Changing a nanobody against Arabidopsis LURP-one-related 7

The target is Protein LURP-one-related 7 from Arabidopsis thaliana.

Target sequence: MADSETPYHPDPEDLRRIPVDLFASKKLPGLSSGDLGFADSSEHLVFILRKSSSSLKSLLDSSGVPLFSISRLHNGVWELHKGDVEKRKDLVLTVKRTSKRFSKTESEVSFAGESSENLVIKGVPFQKSCTIYSQDSIVAQTSLMYKLRQIYVGRSKFRLTIFPGSIDHSLVVAMVAIFLQG

Starting nanobody, numbered sequentially rather than by an antibody scheme: ELQLVESGGGLVQAGGSLTVSCAASGFTFDDYAMGWSRQAPGKERELVAGITSGGSTYYADTVKGRFTISRDNAKNTLYLQMNSLKPEDTAMYYCAADQYYDWSGSEYFDYWGQGTQVTVSG

Modelled complex:
């Protein structure tokens, strides 16, 4: 697959014009055991979520380079930092649960720095259901790809649809990963 | 290695209450989603309740409002408090665990206990 080694054109307008689907699965070509992969529709890995030796996780690019580290604080707040779990850099955002009733959960995303944009995540984490909102607009939404209670192997898949907008896809994936854990 | 051992089952009168427990060992309990499934004779296994590592809960419509799932991470123990029990709640109750990297749906768990019988009479 020579095309996978060619740098994608860095054209933000192409990324913003149509929704992008990523498919989450534990069983993808090139994925190490124990990792959760996010792949495009051709099953090419785009992001990798890897559990560290504690309750820390790394979000990696397709080459295994650490993009972010995800950590949970003792009060249930989650932090996202740039870089590897052992060489954490700047705080990027925090996620705090703001409501929980039965299965339904809401969380608020606060970006570090001077940004005033807060995001709200709503869904049912146990069922892999989550929608990320910026004000009244949907940033991203998960959906179950395949049924189906009748399929016993390879059922850990869900689809993440990222709608056109200004939020980096790696940040969206990180926010989904945080929300579906808790 | 990973072990799930249920206890607390028994015979109870309709309208009564019962708490079942699941002792977990051999893994980092806090990192796992946990659940209770039940199976009545001649029926398929049904997910009754689930709880994520972060504490978010799920309940089947058949038990919502009557059952409460909870976890005590300090004791590596999962609980199911069952109130207002009905004869149709009679089943073998199984504790289950799902490693969050599996990201399986609510009906699929990697690990299962041997179950504890709950029988509701009357």
């Amino acid at each position: 697959m020579a095309d996978s080694e060619t740098p994608y054109h860095p054209d933000p307008e192409d990324l913003r014009r149509i929704p992008v689907d990523l498919f989450a699965s534990k069983k993808l070509p090139g994925l190490s055991s124990g990792d959760l992969g996010f792949a495009d529709s051709s099953e090419h890995l785009v992001f990798i979520l890897r559990k560290s030796s504690s309750s820390l996780k790394s979000l990696l690019d397709s080459s295994g380079v650490p993009l972010f580290s995800i950590s949970r604080l003792h009060n249930g707040v989650w932090e996202l930092h740039k870089g590897d779990v052992e060489k954490r850099k700047d705080l990027v955002l925090t996620v705090k649960r703001t409501s929980k009733r039965f299965s339904k959960t809401e969380s608020e995303v606060s970006f570090a720095g001077e940004s005033s944009e807060n995001l709200v995540i709503k869904g049912v984490p146990f069922q892999k259901s989550c929608t990320i909102y910026s004000q009244d607009s949907i940033v991203a939404q998960t959906s179950l790809m395949y049924k189906l209670r009748q399929i016993y192997v390879g059922r850990s898949k869900f689809r993440l649809t990222i709608f056109p907008g200004s939020i980096d896809h790696s940040l969206v994936v990180a926010m989904v990963a945080i929300f579906l854990q808790g | 290695e990973l072990q799930l051992v249920e206890s607390g089952g028994g015979l109870v009168q309709a309208g009564g209450s019962l708490t079942v427990s699941c002792a977990a060992s051999g893994f980092t309990f806090d990192d796992y989603a946990m659940g209770w499934s039940r199976q009545a004779p001649g029926k398929e296994r049904e997910l009754v309740a689930g709880i994520t590592s972060g504490g978010s809960t799920y309940y089947a419509d058949t038990v919502k409002g009557r059952f409460t799932i909870s976890r005590d991470n300090a004791k590596n123990t999962l609980y199911l408090q069952m109130n207002s029990l009905k004869p149709e709640d009679t089943a073998m109750y199984y504790c289950a665990a799902d490693q969050y990297y599996d990201w399986s749906g609510s009906e699929y768990f990697d690990y299962w206990g041997q179950g504890t019988q709950v029988t509701v009479s009357g």

Every structure and binding outcome here comes from prediction, and none has been measured.

The first step makes three changes in the binder's CDR3 loop: Y101F, W103S and S106W. The starting design, our initial reference, has no reliable placement on the target, so we cannot say what the old residues touch. The predicted consequence is binding just as poor as before. The variant cannot be placed reliably either, and the reference stays.

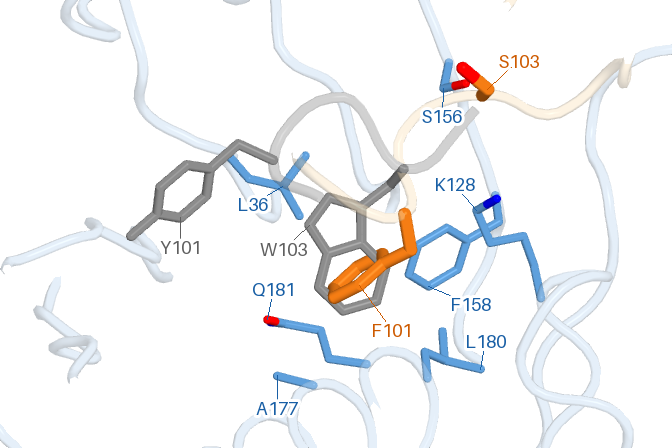
Y101F and W103S near target L36, K128 and F158, with the old binder laid onto the new pose, old side chains in gray, new ones in orange and target residues in blue. The close-ups each come from a single predicted structure, whose polar contacts are dashed; the text follows the consensus of the predictions, so the two can differ.

The second step tries Y101E and S104W, putting an acid and a large aromatic ring at CDR3 positions with no known partners. This is probably a neutral change, leaving predicted binding equally poor. No trustworthy interface emerges to interpret, and neither change is kept.

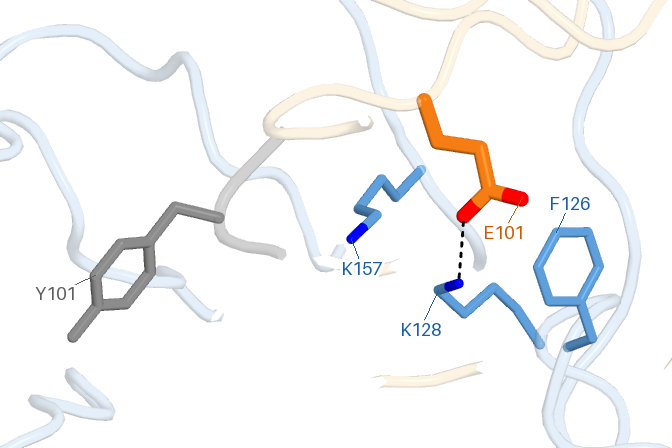
Y101E with target F126, K128 and K157, the old binder overlaid on the new pose.

The third step combines A33V in CDR1 with W103S and S106W in CDR3, again without dependable contacts for the old residues. With these changes, the binder is expected to hold the target just as poorly. Its position remains uncertain, and the starting design is still the reference.

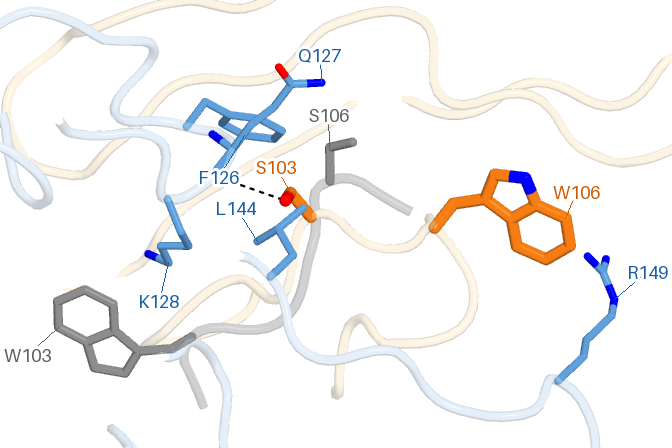
W103S and S106W with target F126, Q127, K128 and L144, the old binder overlaid on the new pose.

The fourth step pairs W103S with S106Y, removing one aromatic ring from the unplaced CDR3 and adding another further along. The predicted consequence is stronger binding, and this becomes the reference. The binder now settles into a definite position, although its S103 only grazes target F126 and K128, and its Y106 has no lasting partner. Those contacts do not explain the gain. Losing the bulky tryptophan may let the loop fit, but W103S was not enough in its earlier combinations, so neither change gets the credit alone.

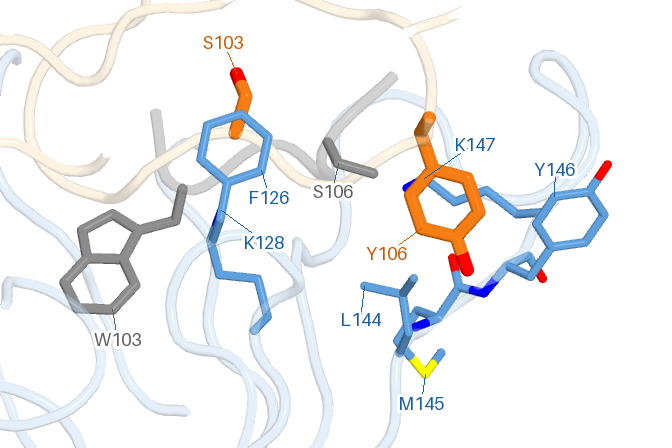
W103S and S106Y with target F126, K128 and L144 to K147, the old binder overlaid on the new pose.

The fifth step is Y101W, enlarging a CDR3 residue that rests against target L36, L49 and K128. The prediction marks this as probably a neutral change, and the reference stays. The tryptophan keeps those neighbors, reaches target F158, A177, L180 and Q181, and hydrogen bonds through its backbone to K128. Binder Y100 gains a hydrogen bond to the backbone of target G34 but leaves target K57, while binder Q99 loses its backbone bond to target K26. The gains and losses may simply cancel.

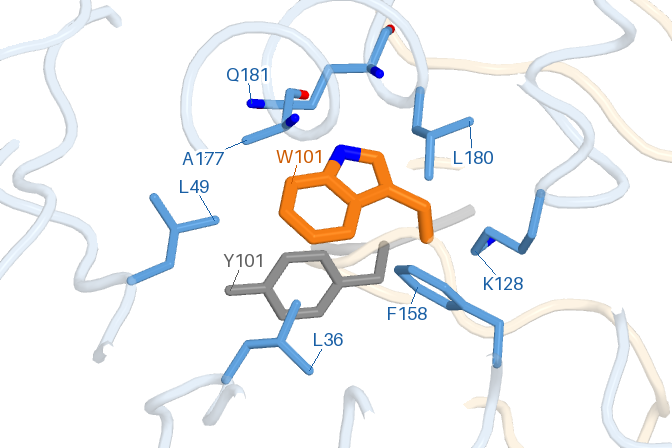
Y101W among target L36, L49, K128, F158, A177, L180 and Q181.

The sixth step makes Y101F and D102G in CDR3. The tyrosine lies against target L36, L49 and K128, while the aspartate only brushes K128. With this pair, the binder is predicted to hold the target far more firmly, and it becomes the reference.

Binder F101 now sits in a largely nonpolar patch formed by target L36, K128, F158, A177, L180 and Q181, while G102 makes only glancing contact with target F126 and K128. Binder S103 forms a backbone-to-backbone hydrogen bond with target F126, binder Y100 bonds to the backbone of target G34, and binder T28 meets target S54. Binder T57 loses its bond to the backbone of target F102. Phenylalanine has no hydroxyl to bury, and glycine may let the loop bend into place. Tryptophan reached the same patch without benefit, so reaching it is apparently not enough, and this step cannot separate the two changes.

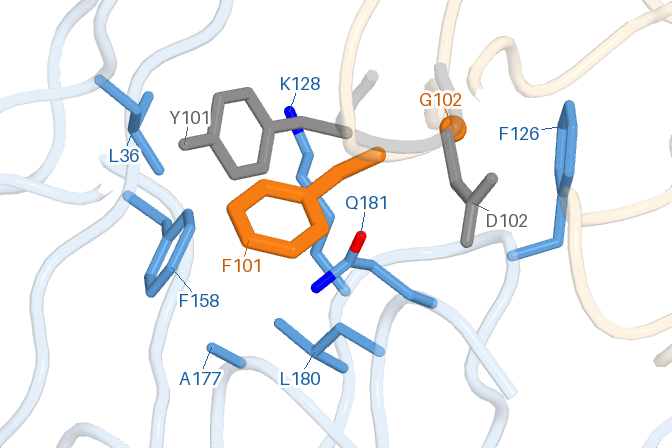
Y101F and D102G with target L36, F126, K128, F158, A177, L180 and Q181.

The seventh step tries Y100W along with two reversals, F101Y and G102D. In the reference, binder Y100 bonds to the backbone of target G34 and lies against D35, L36, L49 and K57. Binder F101 occupies the nonpolar patch, with G102 at the edge of contact. This is probably a far worse binder in the prediction, and it is dropped. It no longer has a dependable pose. Undoing the previous step's pair is a plausible cause, though the tryptophan's part cannot be judged here.

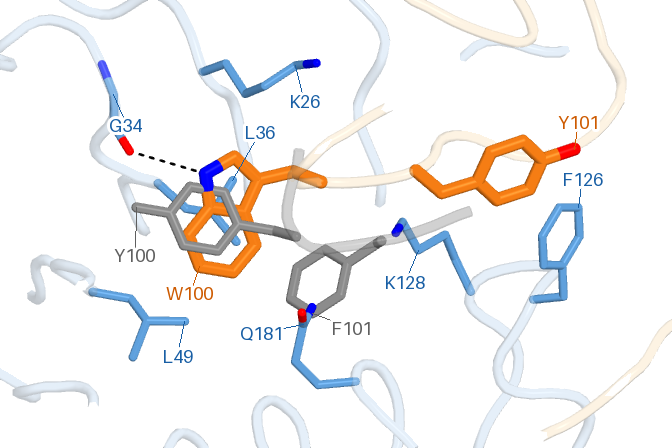
Y100W and F101Y with target K26, G34, L36, L49, F126 and K128.

The eighth step makes F101L, G102D and Y106W in CDR3. These replace the ring beside target L36 and F158, the glycine skimming target F126 and K128, and a tyrosine with no regular partner. The computed consequence is greatly weakened binding, so the reference stands. Again the binder cannot be placed with confidence. Both variants that restore D102 fare badly, which suggests the glycine matters, but both also remove F101.

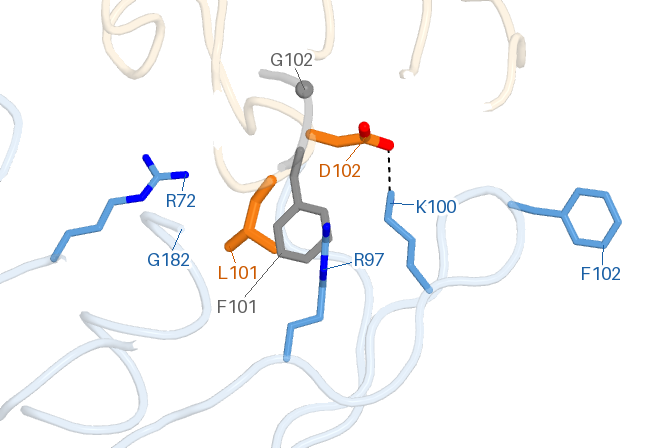
F101L and G102D with target R72, R97, K100, F102 and G182, the old binder overlaid on the new pose.

The ninth step tests Y106W alone, at a CDR3 position that makes no persistent contact. With Y106W, the binder is expected to hold the target about as firmly, and the change is not kept. The tryptophan finds no stable partner either. Elsewhere, binder D30, S56 and Y108 gain hydrogen bonds to target R72, T105 and K26 respectively, while binder D31 leaves target S54. Position 106 seems to accept either ring because it lies outside the interface.

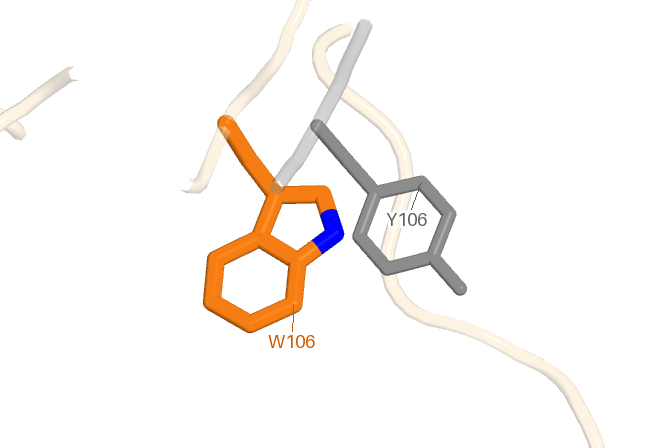
Y106W, with no target residue near enough to draw.

The tenth step combines T52Y in CDR2 with D98K in CDR3. Binder T52 sits against target P125 and F126 and hydrogen bonds to the backbone of Q181 and G182, while binder D98 forms a salt bridge with target K26. The predicted consequence is much weaker binding, and both changes are discarded. There is no reliable pose to inspect. Tyrosine may be too large for the threonine's space, and lysine would put a positive charge beside target K26. Either could account for the loss.

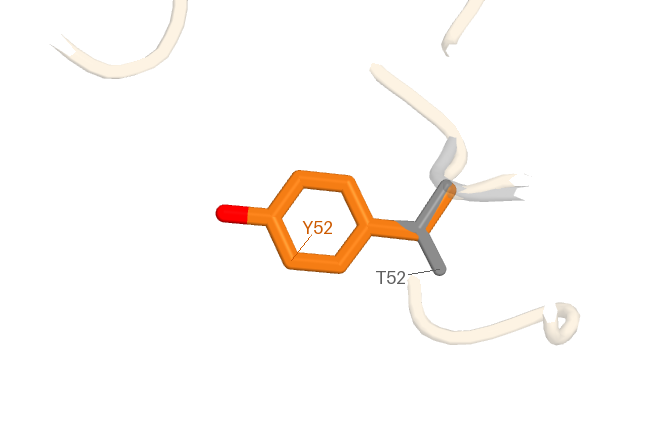
T52Y with the old binder overlaid on the new pose and no target residue near enough to draw.

The eleventh step makes S53E in CDR2 and Y100W in CDR3. The serine hydrogen bonds to the backbone of target Q181 and, through its own backbone, to target R72. The tyrosine bonds to target G34 and contacts D35, L36, L49 and K57. The prediction points to a better binder, which becomes the reference.

Binder E53 forms salt bridges with target K57 and R72. Binder W100 retains the tyrosine's contacts and extends to target R50 and K51. Binder D31 trades its salt bridge with target K51 for a backbone hydrogen bond, binder Q99 also bonds to that lysine, and binder T28 leaves target S54. An acid plausibly suits this basic region, and a broader ring can cover more of the leucines and lysine stems, but the contribution of each change is unknown.

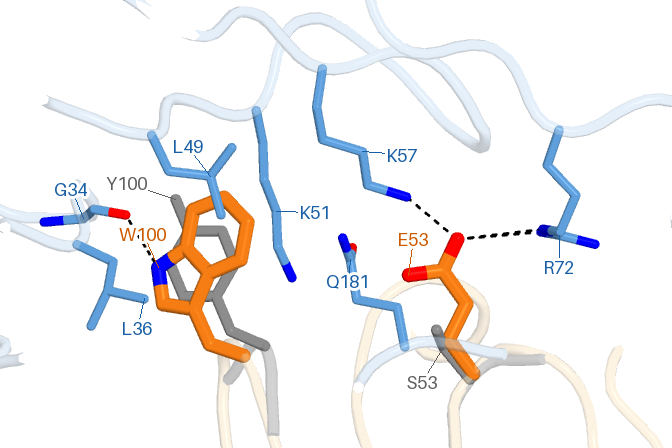
S53E and Y100W with target G34, L36, L49, K51, K57 and R72.

The twelfth step is E107Q, removing the charge from a CDR3 residue that forms a salt bridge with target K128. This is probably neutral for predicted binding, and the reference stays. The glutamine has no consistent contact. Binder S103 switches its backbone bond from target F126 to K128, binder W100 exchanges target D35 for K26, and binder D31 bonds to target S54. The salt bridge looks dispensable, perhaps because these adjustments compensate.

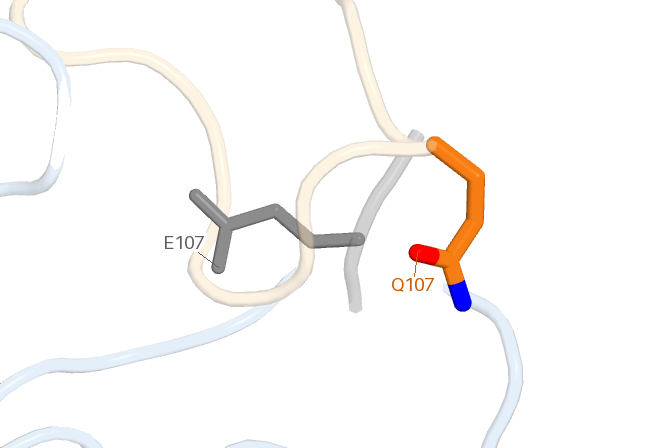
E107Q with the old binder overlaid on the new pose and no target residue in drawing range.

The thirteenth step applies Y106W to the current reference, where the tyrosine still lacks a lasting partner. With this change, the binder is modelled as holding the target about as firmly, and the tyrosine is retained. The tryptophan again stays unengaged. Binder T28, E53 and T57 gain contacts with target S54, W78 and K100, while binder L47, T52 and Y58 lose packing against target F126, P125 and Q127, apparently an even trade.

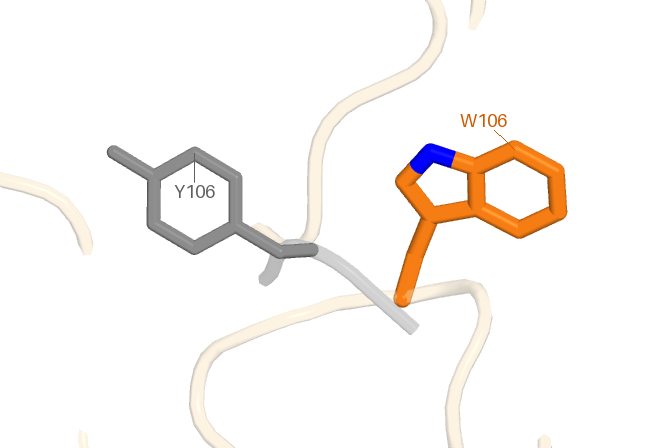
Y106W with the old binder overlaid on the new pose and no target residue in drawing range.

The fourteenth step joins the framework change K64R to E107Q. Binder K64 leans on target F102, and binder E107 pairs with target K128. The predicted consequence is roughly preserved binding, so neither is kept. The arginine lies against target F102 as the lysine did. This time the glutamine hydrogen bonds to target K128 and K157 and to the backbone of S156 and K157. Binder D30, T57 and S104 also gain hydrogen bonds, though S104 leaves target L144. The new polar contacts may add little because they replace bonds to water.

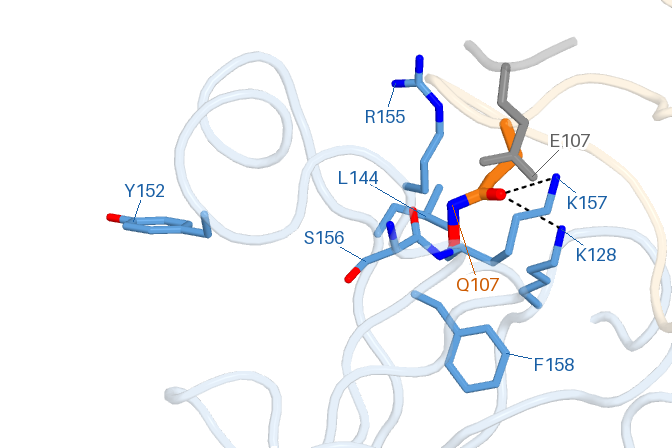
E107Q with target K128, L144, S156, K157 and F158.

The best design overall is the one from the eleventh step. It carries S53E, Y100W, Y101F, D102G, W103S and S106Y, has a confidently modelled interface, and is predicted to bind far better than the start.

Final sequence: ELQLVESGGGLVQAGGSLTVSCAASGFTFDDYAMGWSRQAPGKERELVAGITEGGSTYYADTVKGRFTISRDNAKNTLYLQMNSLKPEDTAMYYCAADQWFGSSGYEYFDYWGQGTQVTVSG

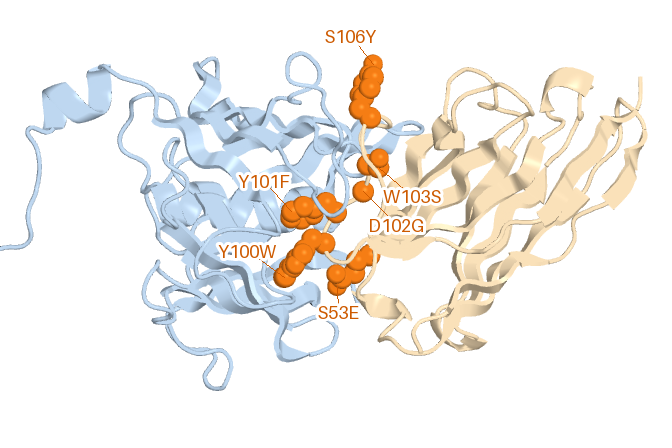
The final complex, with the target in pale blue, the binder in pale orange and the side chains that differ from the start as orange spheres.

Against this target, the predictions favor a CDR3 with neighboring aromatic residues followed by small ones. Binder W100 spreads over target L36, L49 and nearby lysines, and binder F101 occupies the patch around target F158, A177 and L180. Glycine at 102 and serine at 103 may help the loop's backbone meet target F126. These residues arrived in paired changes, so the evidence supports them as combinations.

Around that core, the predictions favor acids facing the target's basic residues, with binder E53 at target K57 and R72, and binder D98 and D110 at target K26. A small polar residue at binder position 52 fits beside target P125 and F126, and binder L47, Y58 and F109 also gather around that phenylalanine. Binder positions 64, 106 and 107 tolerate the conservative swaps tried without clear gain. The combinations to avoid, on these predictions, are replacing binder F101 while restoring aspartate at 102, and adding bulk at 52 while reversing the charge at 98.